The target is a response regulator with a CheY-like receiver domain and a winged-helix DNA-binding domain.

Target sequence, which may cover only one domain: MFAENEVEIVLVEDNPNDRELALRALKKNKIANNIVVLEDGEQAIDYLYGRGEFGDRDINVNPRLVLLDLKLPKMDGLDVLKVIKSDPDKKMIPVVMLTSSKEESDVVESYRLGVNSYIVKPVDFDNFVEAIRNIGFYWLLMNESPNKKE

Starting minibinder sequence: SLAEAYYRYLSLEELKDMRQMAIAFLRLFKLVGLEKDPEVWKEFMKLYDKTMKALKVVIAEKEAEEKANQ

In silico complex, binder last:
């Protein structure tokens, strides 16, 4: 059981080398103690919705940050992103997309799916800190009028 | 404020989750050392305080509404 003040971070990454680099980069500040590691898009959905091996999970407790690899087996990162952002109970979860290039990030951004920030792999501490800064400011600035149509 | 108007469209549970999310980002800022950058920290805390004040107002309103409907 996680303490209520702990920050749960979900990392969805199938490539073991990219996954290891991300986890190493995050160990510096004990952030790795708060990371749930998932290896494909189907597992990510199962985690978020309390399905399969995550059946005991309280689905009303959302992760505070999702690091989501774009290229995933079974259900790719774009499909997972669409599920998260289309669900009224989950669309507020900040998502950082992990991409292989700036160009790939620009393509994903062109879809206007509500990605909060991007990291071009490999993940390191500096680009993680930059993502946290961007998400923190973006999230706090989200006070748009409810009069906007969806 | 505009934030309060937006928050009134949300459920009490969603607003409480937003409050916890704001607290989590404050902790992440401190954890990664962003509080040591005075300009970043000043700007972040300005937005954080504004957000927390708006959430407090609307949460109190919705809690009062639930009590009145019991």
């Amino acid at each position: 059981m996680f303490a209520e003040n702990e920050v749960e971070i979900v990392l969805v990454e199938d490539n073991p080398n990219d996954r290891e680099l991300a986890l190493r980069a995050l160990k510096k500040n004990k952030i790795a103690n708060n990371i749930v590691v998932l290896e494909d898009g189907e597992q990510a959905i199962d985690y978020l919705y309390g399905r399969g091996e995550f059946g005991d999970r309280d689905i009303n407790v959302n992760p505070r940050l999702v690091l989501l690899d774009l290229k995933l087996p079974k259900m790719d990162g774009l499909d997972v992103l669409k599920v998260i952002k289309s669900d009224p109970d989950k669309k507020m979860i900040p998502v950082v997309m992990l991409t292989s290039s700036k160009e790939e990030s620009d393509v994903v951004e062109s879809y206007r799916l509500g990605v909060n920030s991007y990291i071009v792999k490999p993940v390191d501490f500096d680009n993680f800190v930059e993502a946290i800064r961007n998400i923190g400011f973006y999230w706090l600035l989200m006070n748009e009028s409810p009069n906007k149509k969806e | 404020s505009l934030a309060e108007a937006y928050y009134r469209y949300l459920s009490l549970e969603e607003l409480k989750d937003m409050r916890q999310m704001a607290i989590a980002f404050l902790r992440l800022f401190k954890l990664v050392g962003l509080e040591k950058d005075p300009e970043v920290w000043k700007e972040f805390m300005k937005l954080y305080d504004k957000t927390m004040k708006a959430l407090k107002v609307v949460i109190a309103e919705k809690e009062a509404e639930e009590k009145a409907n019991q």

All structures and binding effects described here are predicted by computation, and none has been measured.

The first variant makes the binder substitutions F29->W and T51->Q. F29, in helix 2, lies against target I132, R133, G136 and F137, while T51, in helix 3, touches target L140. The pair is predicted to be strongly deleterious, so the starting design remains the running best. The variant cannot be placed reliably on the target. Tryptophan may be too bulky for the space over target G136, but its effect cannot be separated from that of the glutamine.

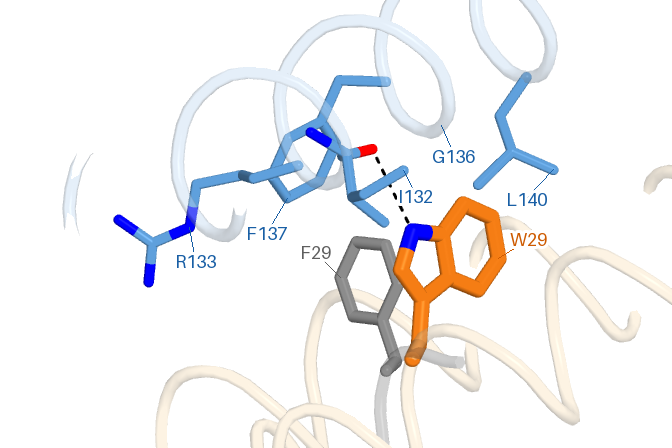
Binder F29->W beside target I132, R133, G136 and F137, with the old side chain gray, the new one orange and target residues blue. Throughout, dashed lines are the polar contacts of just the one model drawn; the text goes by what most predictions agree on, which may be fewer bonds.

Next come Y6->M and M21->K. In binder helix 1, Y6 rests on target P146, and in helix 2, M21 sits among target R64, P94 and W139. The predicted effect is strongly deleterious, and no dependable binding mode emerges. One plausible cause is that lysine brings a positive charge into a largely nonpolar site beside the positive target R64.

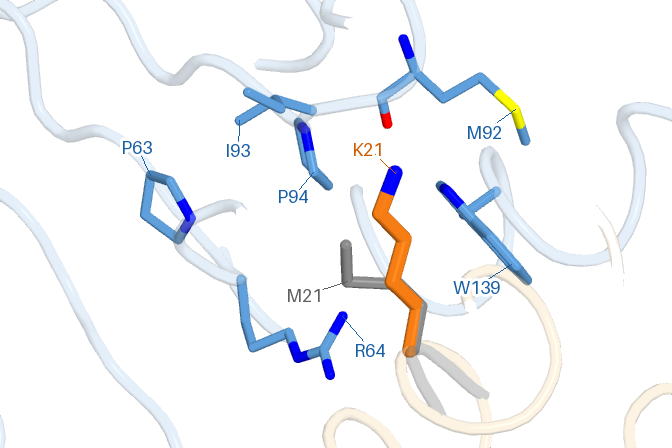
Binder M21->K, superimposed on the earlier design's pose, with target R64, M92, P94 and W139.

Another variant combines Y6->I with T51->Q, changing the binder residues that touch target P146 and L140, respectively. It is predicted to be strongly beneficial and becomes the running best. I6 reaches target S145 as well as P146, Q51 stays against target L140, and binder F44 loses contact with target G136. These modest shifts do not explain so large a gain. They do show that Q51 can be accommodated, which casts suspicion on W29 in the first variant.

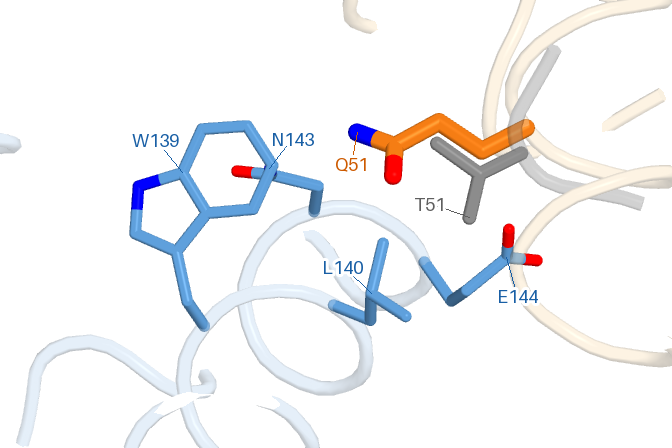
Binder T51->Q with target W139, L140, N143 and E144.

On this background, A5->D is paired with F29->W. Binder A5, in helix 1, has no steady contact with the target, whereas F29 lies on the target helix around G136. Together the substitutions are predicted to be strongly deleterious. The binder's position becomes uncertain, as in the earlier variant containing W29, again suggesting that the larger ring fits poorly.

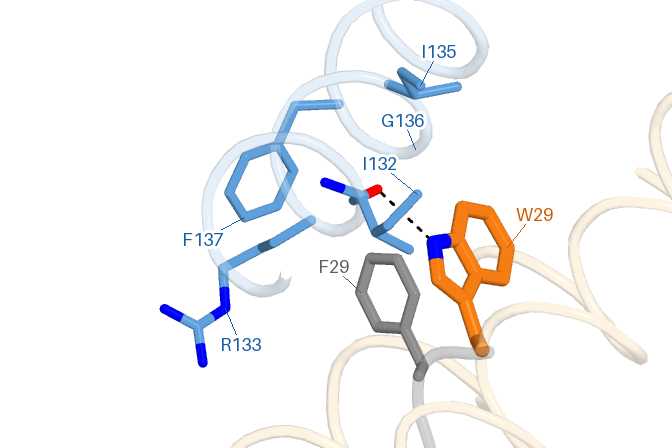
Binder F29->W with target I132, R133, I135, G136 and F137.

The substitutions F25->I and F29->W alter aromatic residues one turn apart in binder helix 2. F25 contacts target P94, I135, G136 and W139, next to the patch under F29. This combination is predicted to be strongly deleterious. I25 retains only target I135 and W139. W29 lies on target R133, G136 and F137 and hydrogen-bonds to the backbone of target I132. Among other shifts, binder D17 gains a salt bridge to target K91 and binder A24 leaves target R64. The new polar interactions apparently cannot replace the close fit of the phenylalanines.

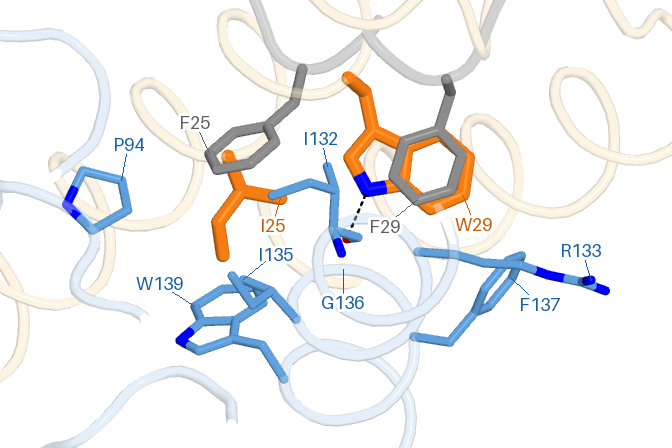
Binder F25->I and F29->W with target P94, I132, I135, G136, F137 and W139.

In helix 1, A5->D is tried with the reversion I6->Y. Binder A5 has no regular partner on the target, and I6 touches target S145 and P146. The result is predicted to be beneficial, and the running best now differs from the start by A5->D and T51->Q. D5 makes no steady target contact either, and Y6 touches only target P146, so the contacts leave the gain unexplained. Aspartate near the amino terminus of a helix can stabilize it, which may contribute.

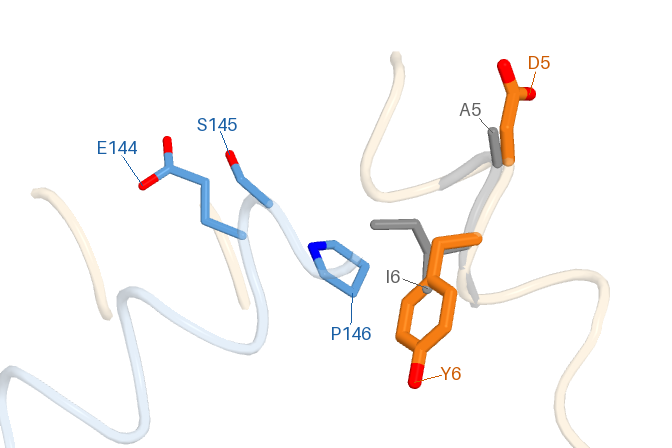
Binder A5->D and I6->Y with target E144, S145 and P146.

The following variant carries Y6->M and Y7->K. Binder Y6 leans on target P146, and its neighbor Y7 hydrogen-bonds to the backbone of target N143. The change is predicted to be beneficial, and both substitutions join the running best. M6 only grazes target P146, and K7 has no steady target contact. However, binder L2 now meets target E144 and P146, and binder D5 also reaches that proline. Removing the bulky rings may let the start of helix 1 settle against the target.

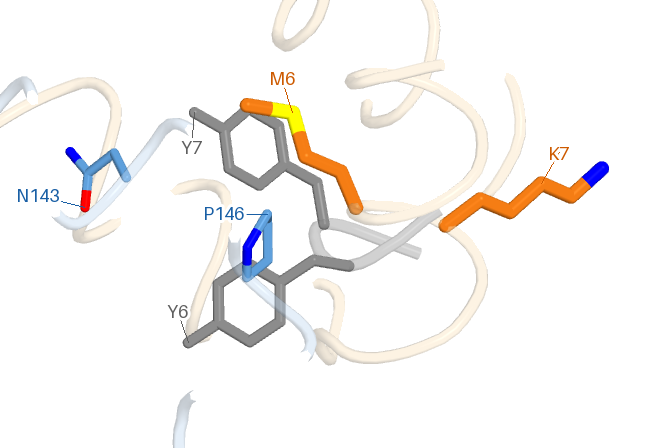
Binder Y6->M and Y7->K with target N143 and P146.

Y9->R and R27->K act on separate binder helices. Y9, in helix 1, lies against target N147, and R27, in helix 2, extends along target N5 and V7. Relative to the running best, this variant is predicted to be deleterious. R9 scarcely reaches target N147, K27 keeps only target N5, and binder L2 and L10 both lose target P146. The flat tyrosine ring and the long arginine probably cover these target surfaces better than their replacements.

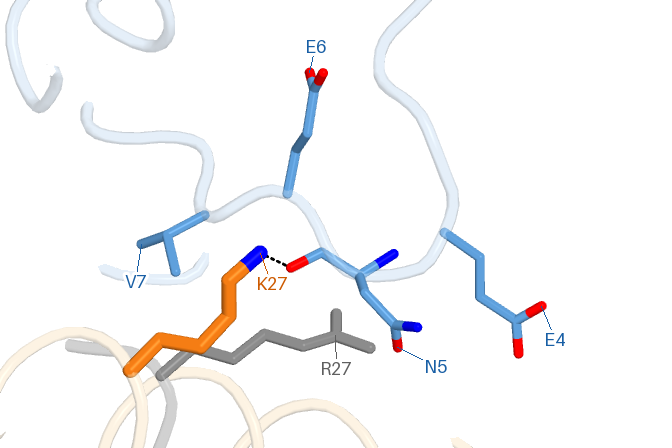
Binder R27->K with target E4, N5, E6 and V7.

Within helix 2, M21->E is combined with F25->I. Both binder residues contact target P94 and W139, with M21 also touching target R64 and F25 target I135 and G136. A strongly deleterious effect is predicted. E21 meets target M92 and hydrogen-bonds to target W139, while I25 keeps target I135 and W139. Neither reaches target P94, and the contacts of binder A24, R27 and L28 change as well. The helix appears to shift when these positions no longer fill the nonpolar surface.

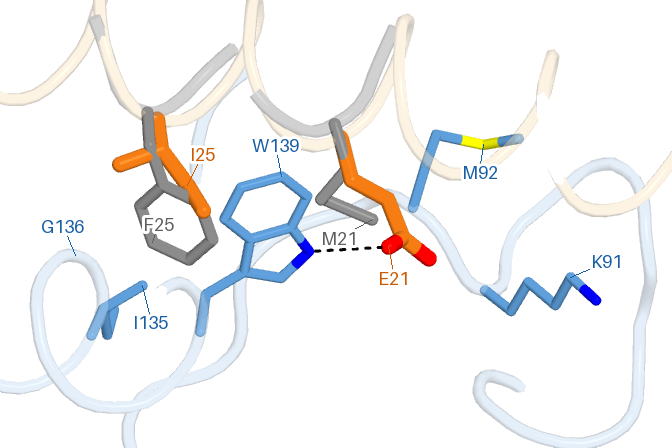
Binder M21->E and F25->I, with the old binder superimposed on the new pose, near target K91, M92, I135 and W139.

M21->E is then paired with Q20->R. Binder Q20, also in helix 2, only brushes target R64, while M21 occupies the space bounded by target R64, P94 and W139. This variant is predicted to be strongly deleterious. R20 finds no steady partner on the target. E21 forms a salt bridge with target R64 and still touches target W139, but loses target P94. A likely lesson is that pairing charges need not repay the cost of taking a carboxylate out of water and giving up nonpolar contact.

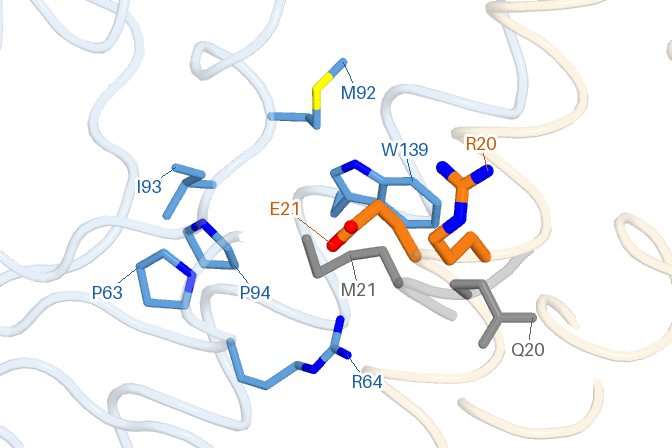
Binder Q20->R and M21->E with target R64, M92, P94 and W139.

V32->G and V40->A each shorten a binder valine. V32, near the end of helix 2, nestles against target F128, V129 and I132, and V40, in helix 3, meets target R133 and F137. The substitutions are predicted to be strongly deleterious, leaving no well-defined complex. Lost hydrophobic surface is the probable cause, and glycine may also loosen the helix.

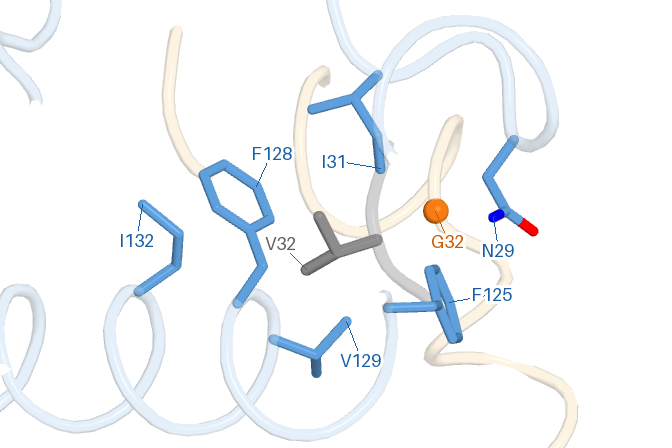
Binder V32->G with target I31, F125, F128, V129 and I132.

Another variant joins M21->E to Q51->L. Binder M21 contacts target R64, P94 and W139. In the current running best, Q51 hydrogen-bonds to target N143 and E144 and to the backbone of target L140. The outcome is predicted to be strongly deleterious. E21 retains only target W139, and L51 touches target W139 and N143 but has no side-chain group for hydrogen bonding. Binder R27, L28 and L47 also lose contacts. Both substitutions may contribute, one putting charge at a nonpolar site and the other removing a polar link.

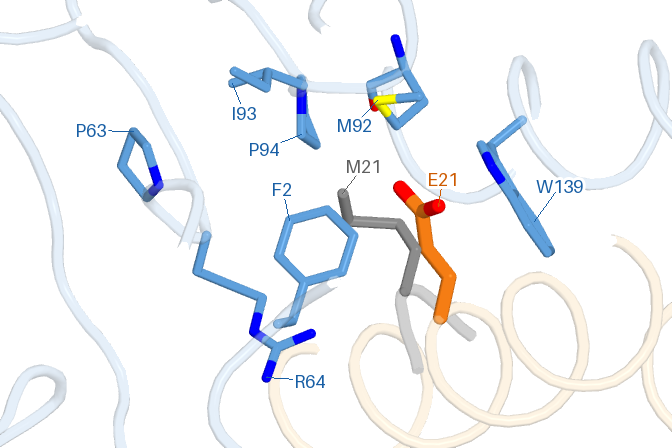
Binder M21->E with target P63, R64, M92, P94 and W139.

D5->G and V32->E come next. Binder D5 rests on target P146, and V32 on the hydrophobic cluster of target F128, V129 and I132. The pair is predicted to be strongly deleterious. The modeled placement is too uncertain to assign contacts. Glutamate is probably ill suited to that cluster, although glycine in helix 1 may carry its own cost.

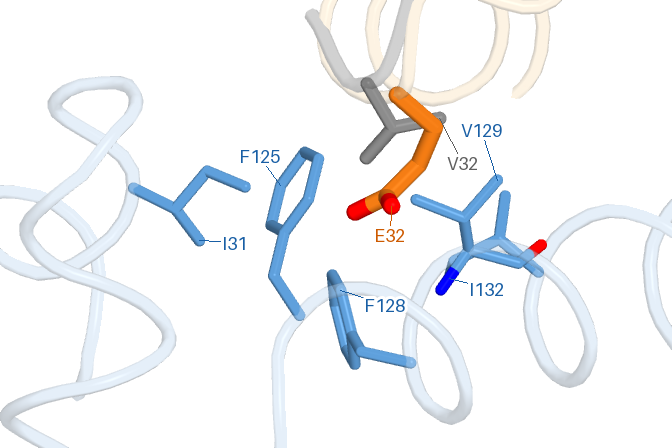
Binder V32->E, overlaid on the earlier design's pose, with target F125, F128, V129 and I132.

A24->D and L31->Q introduce polar side chains into binder helix 2. A24 touches target R64, and L31 hydrogen-bonds through its backbone to target N29. Here the predicted effect is deleterious. D24 gains a salt bridge to target R64 and contact with target V7. Q31 touches target I31, but the backbone hydrogen bond is absent, and binder F29 loses target G136. These losses may outweigh the added charge pair.

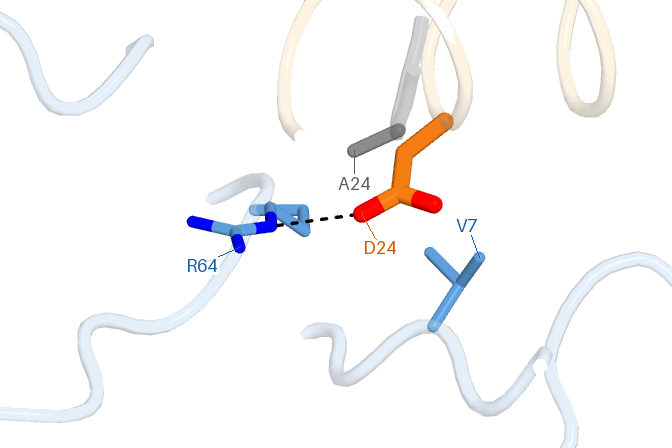
Binder A24->D with target V7 and R64.

Histidine enters helix 2 through F25->H and L28->H. Binder F25 sits among target P94, I135, G136 and W139, and L28 lies against target V7 and I132. This variant is predicted to be strongly deleterious and has no reliable bound arrangement. Although histidine is aromatic, its ring nitrogens need hydrogen-bonding partners, which this hydrophobic surface probably cannot supply.

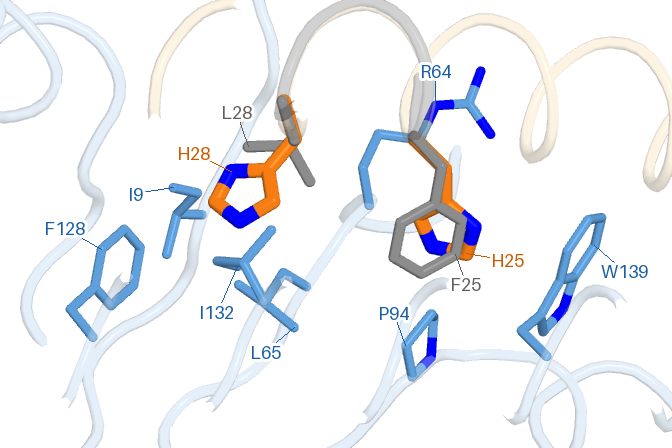
Binder F25->H and L28->H, superimposed on the earlier design's pose, with target I9, P94, F128, I132 and W139.

Back in helix 1, D5->E is combined with M6->I. Binder D5 contacts target P146, which M6 touches only lightly. The changes are predicted to be deleterious. E5 has no steady target contact, I6 merely skims target E144 and P146, and binder L10 loses target P146. Because charge and hydrophobic character are preserved, side-chain length or branching is the likelier cause. I6 was part of an earlier predicted gain, so its effect may depend on its neighbors.

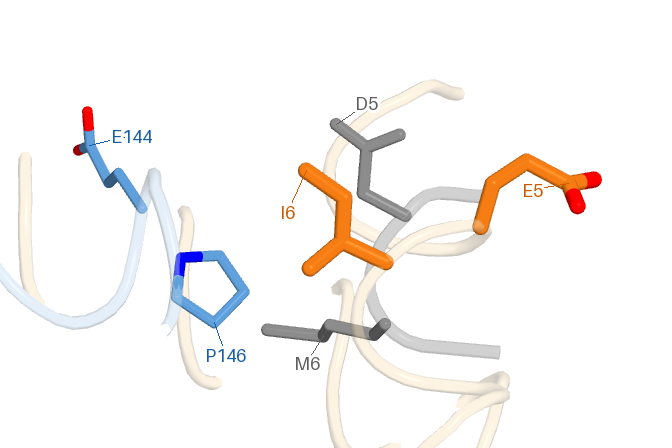
Binder D5->E and M6->I with target E144 and P146.

L28->G and F44->M involve binder helices 2 and 3. L28 contacts target V7 and I132, while F44 lies on target F137 and L140. The combination is predicted to be strongly deleterious, and the binder's orientation is left unresolved. Glycine presumably leaves a gap and weakens the helix, while flexible methionine may be a poor replacement for a ring beside target F137.

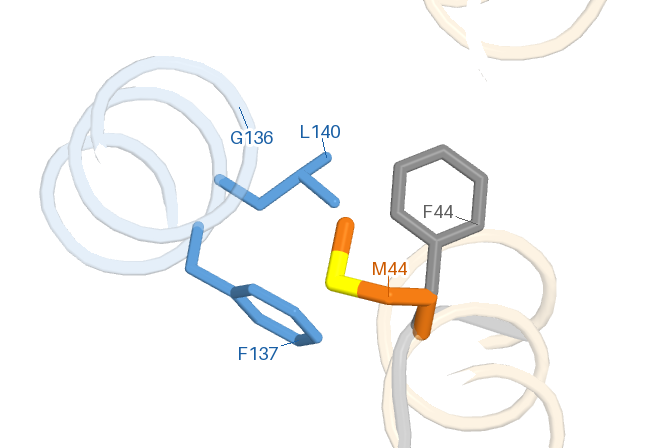
Binder F44->M, overlaid on the earlier design's pose, with target G136, F137 and L140.

With L28->V and V40->I, both binder positions stay aliphatic. L28 spans target V7 and I132, and V40 touches target R133 and F137. The variant is predicted to be strongly deleterious. V28 keeps target I132 but no longer reaches target V7, whereas I40 has the same partners as before. The shorter reach and lower helix propensity of valine at position 28 may be responsible, though crowding by I40 cannot be excluded.

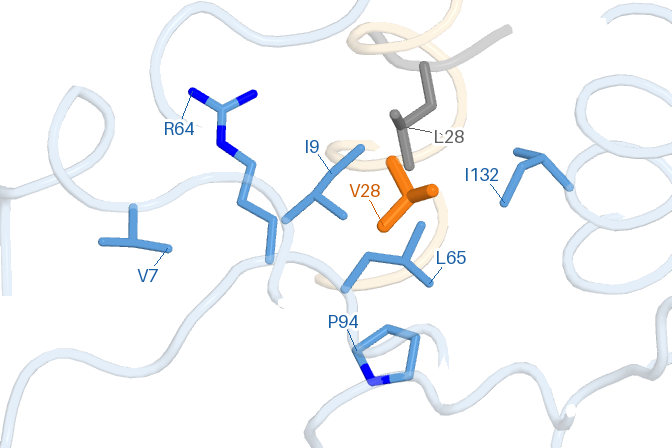
Binder L28->V with target V7, I9, P94 and I132.

L31->S and L34->D lie at the end of binder helix 2 and in the loop that follows. The backbone of L31 hydrogen-bonds to target N29, and L34 covers target V129 and R133. These substitutions are predicted to be strongly deleterious, with no trustworthy placement on the target. Aspartate could in principle pair with target R133, but it probably cannot replace leucine against target V129. Serine may also destabilize the end of the helix.

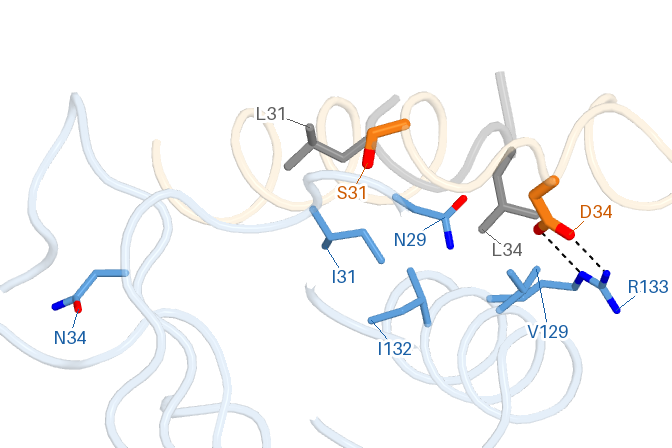
Binder L31->S and L34->D with target N29, I31, V129 and R133.

The best design overall carries A5->D, Y6->M, Y7->K and T51->Q, which together are predicted to be strongly beneficial relative to the start.

Final minibinder sequence: SLAEDMKRYLSLEELKDMRQMAIAFLRLFKLVGLEKDPEVWKEFMKLYDKQMKALKVVIAEKEAEEKANQ

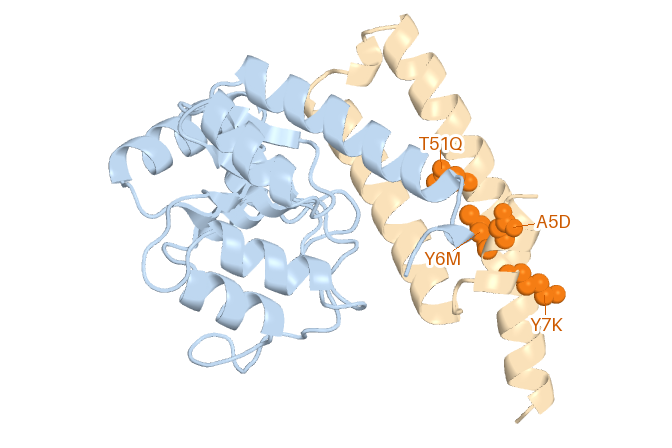
The whole final complex, with the target pale blue, the binder pale orange and the side chains that differ from the start as orange spheres.

For this target, the predictions favor a closely fitted hydrophobic face on binder helix 2. It places methionine at position 21 against target R64, P94 and W139, phenylalanines at 25 and 29 around target G136, leucine at 28 across target V7 and I132, and valine at 32 against target F128, V129 and I132. Binder L34, V40, F44 and L47 extend this nonpolar surface over target V129, R133, F137, L140 and L141. Because the substitutions came in pairs, the preference at any single position is an inference.

Around that core, the predictions favor a mix of polar and nonpolar contacts. Glutamine at binder position 51 hydrogen-bonds to target N143, E144 and the L140 backbone, and binder K50 pairs with target E144. Binder R27 lies along target N5 and V7, and binder Y9 against target N147. Positions 5 to 7 are the most open to change, with D5, M6 and K7 the favored combination, in which binder L2, D5 and L10 gather around target P146.

The predictions disfavor variants that put charged or polar side chains at binder positions 21, 25, 28, 32 or 34, smaller ones at 25, 28 or 32, or tryptophan at 29. A new salt bridge or hydrogen bond is not expected to compensate for disturbing the hydrophobic fit.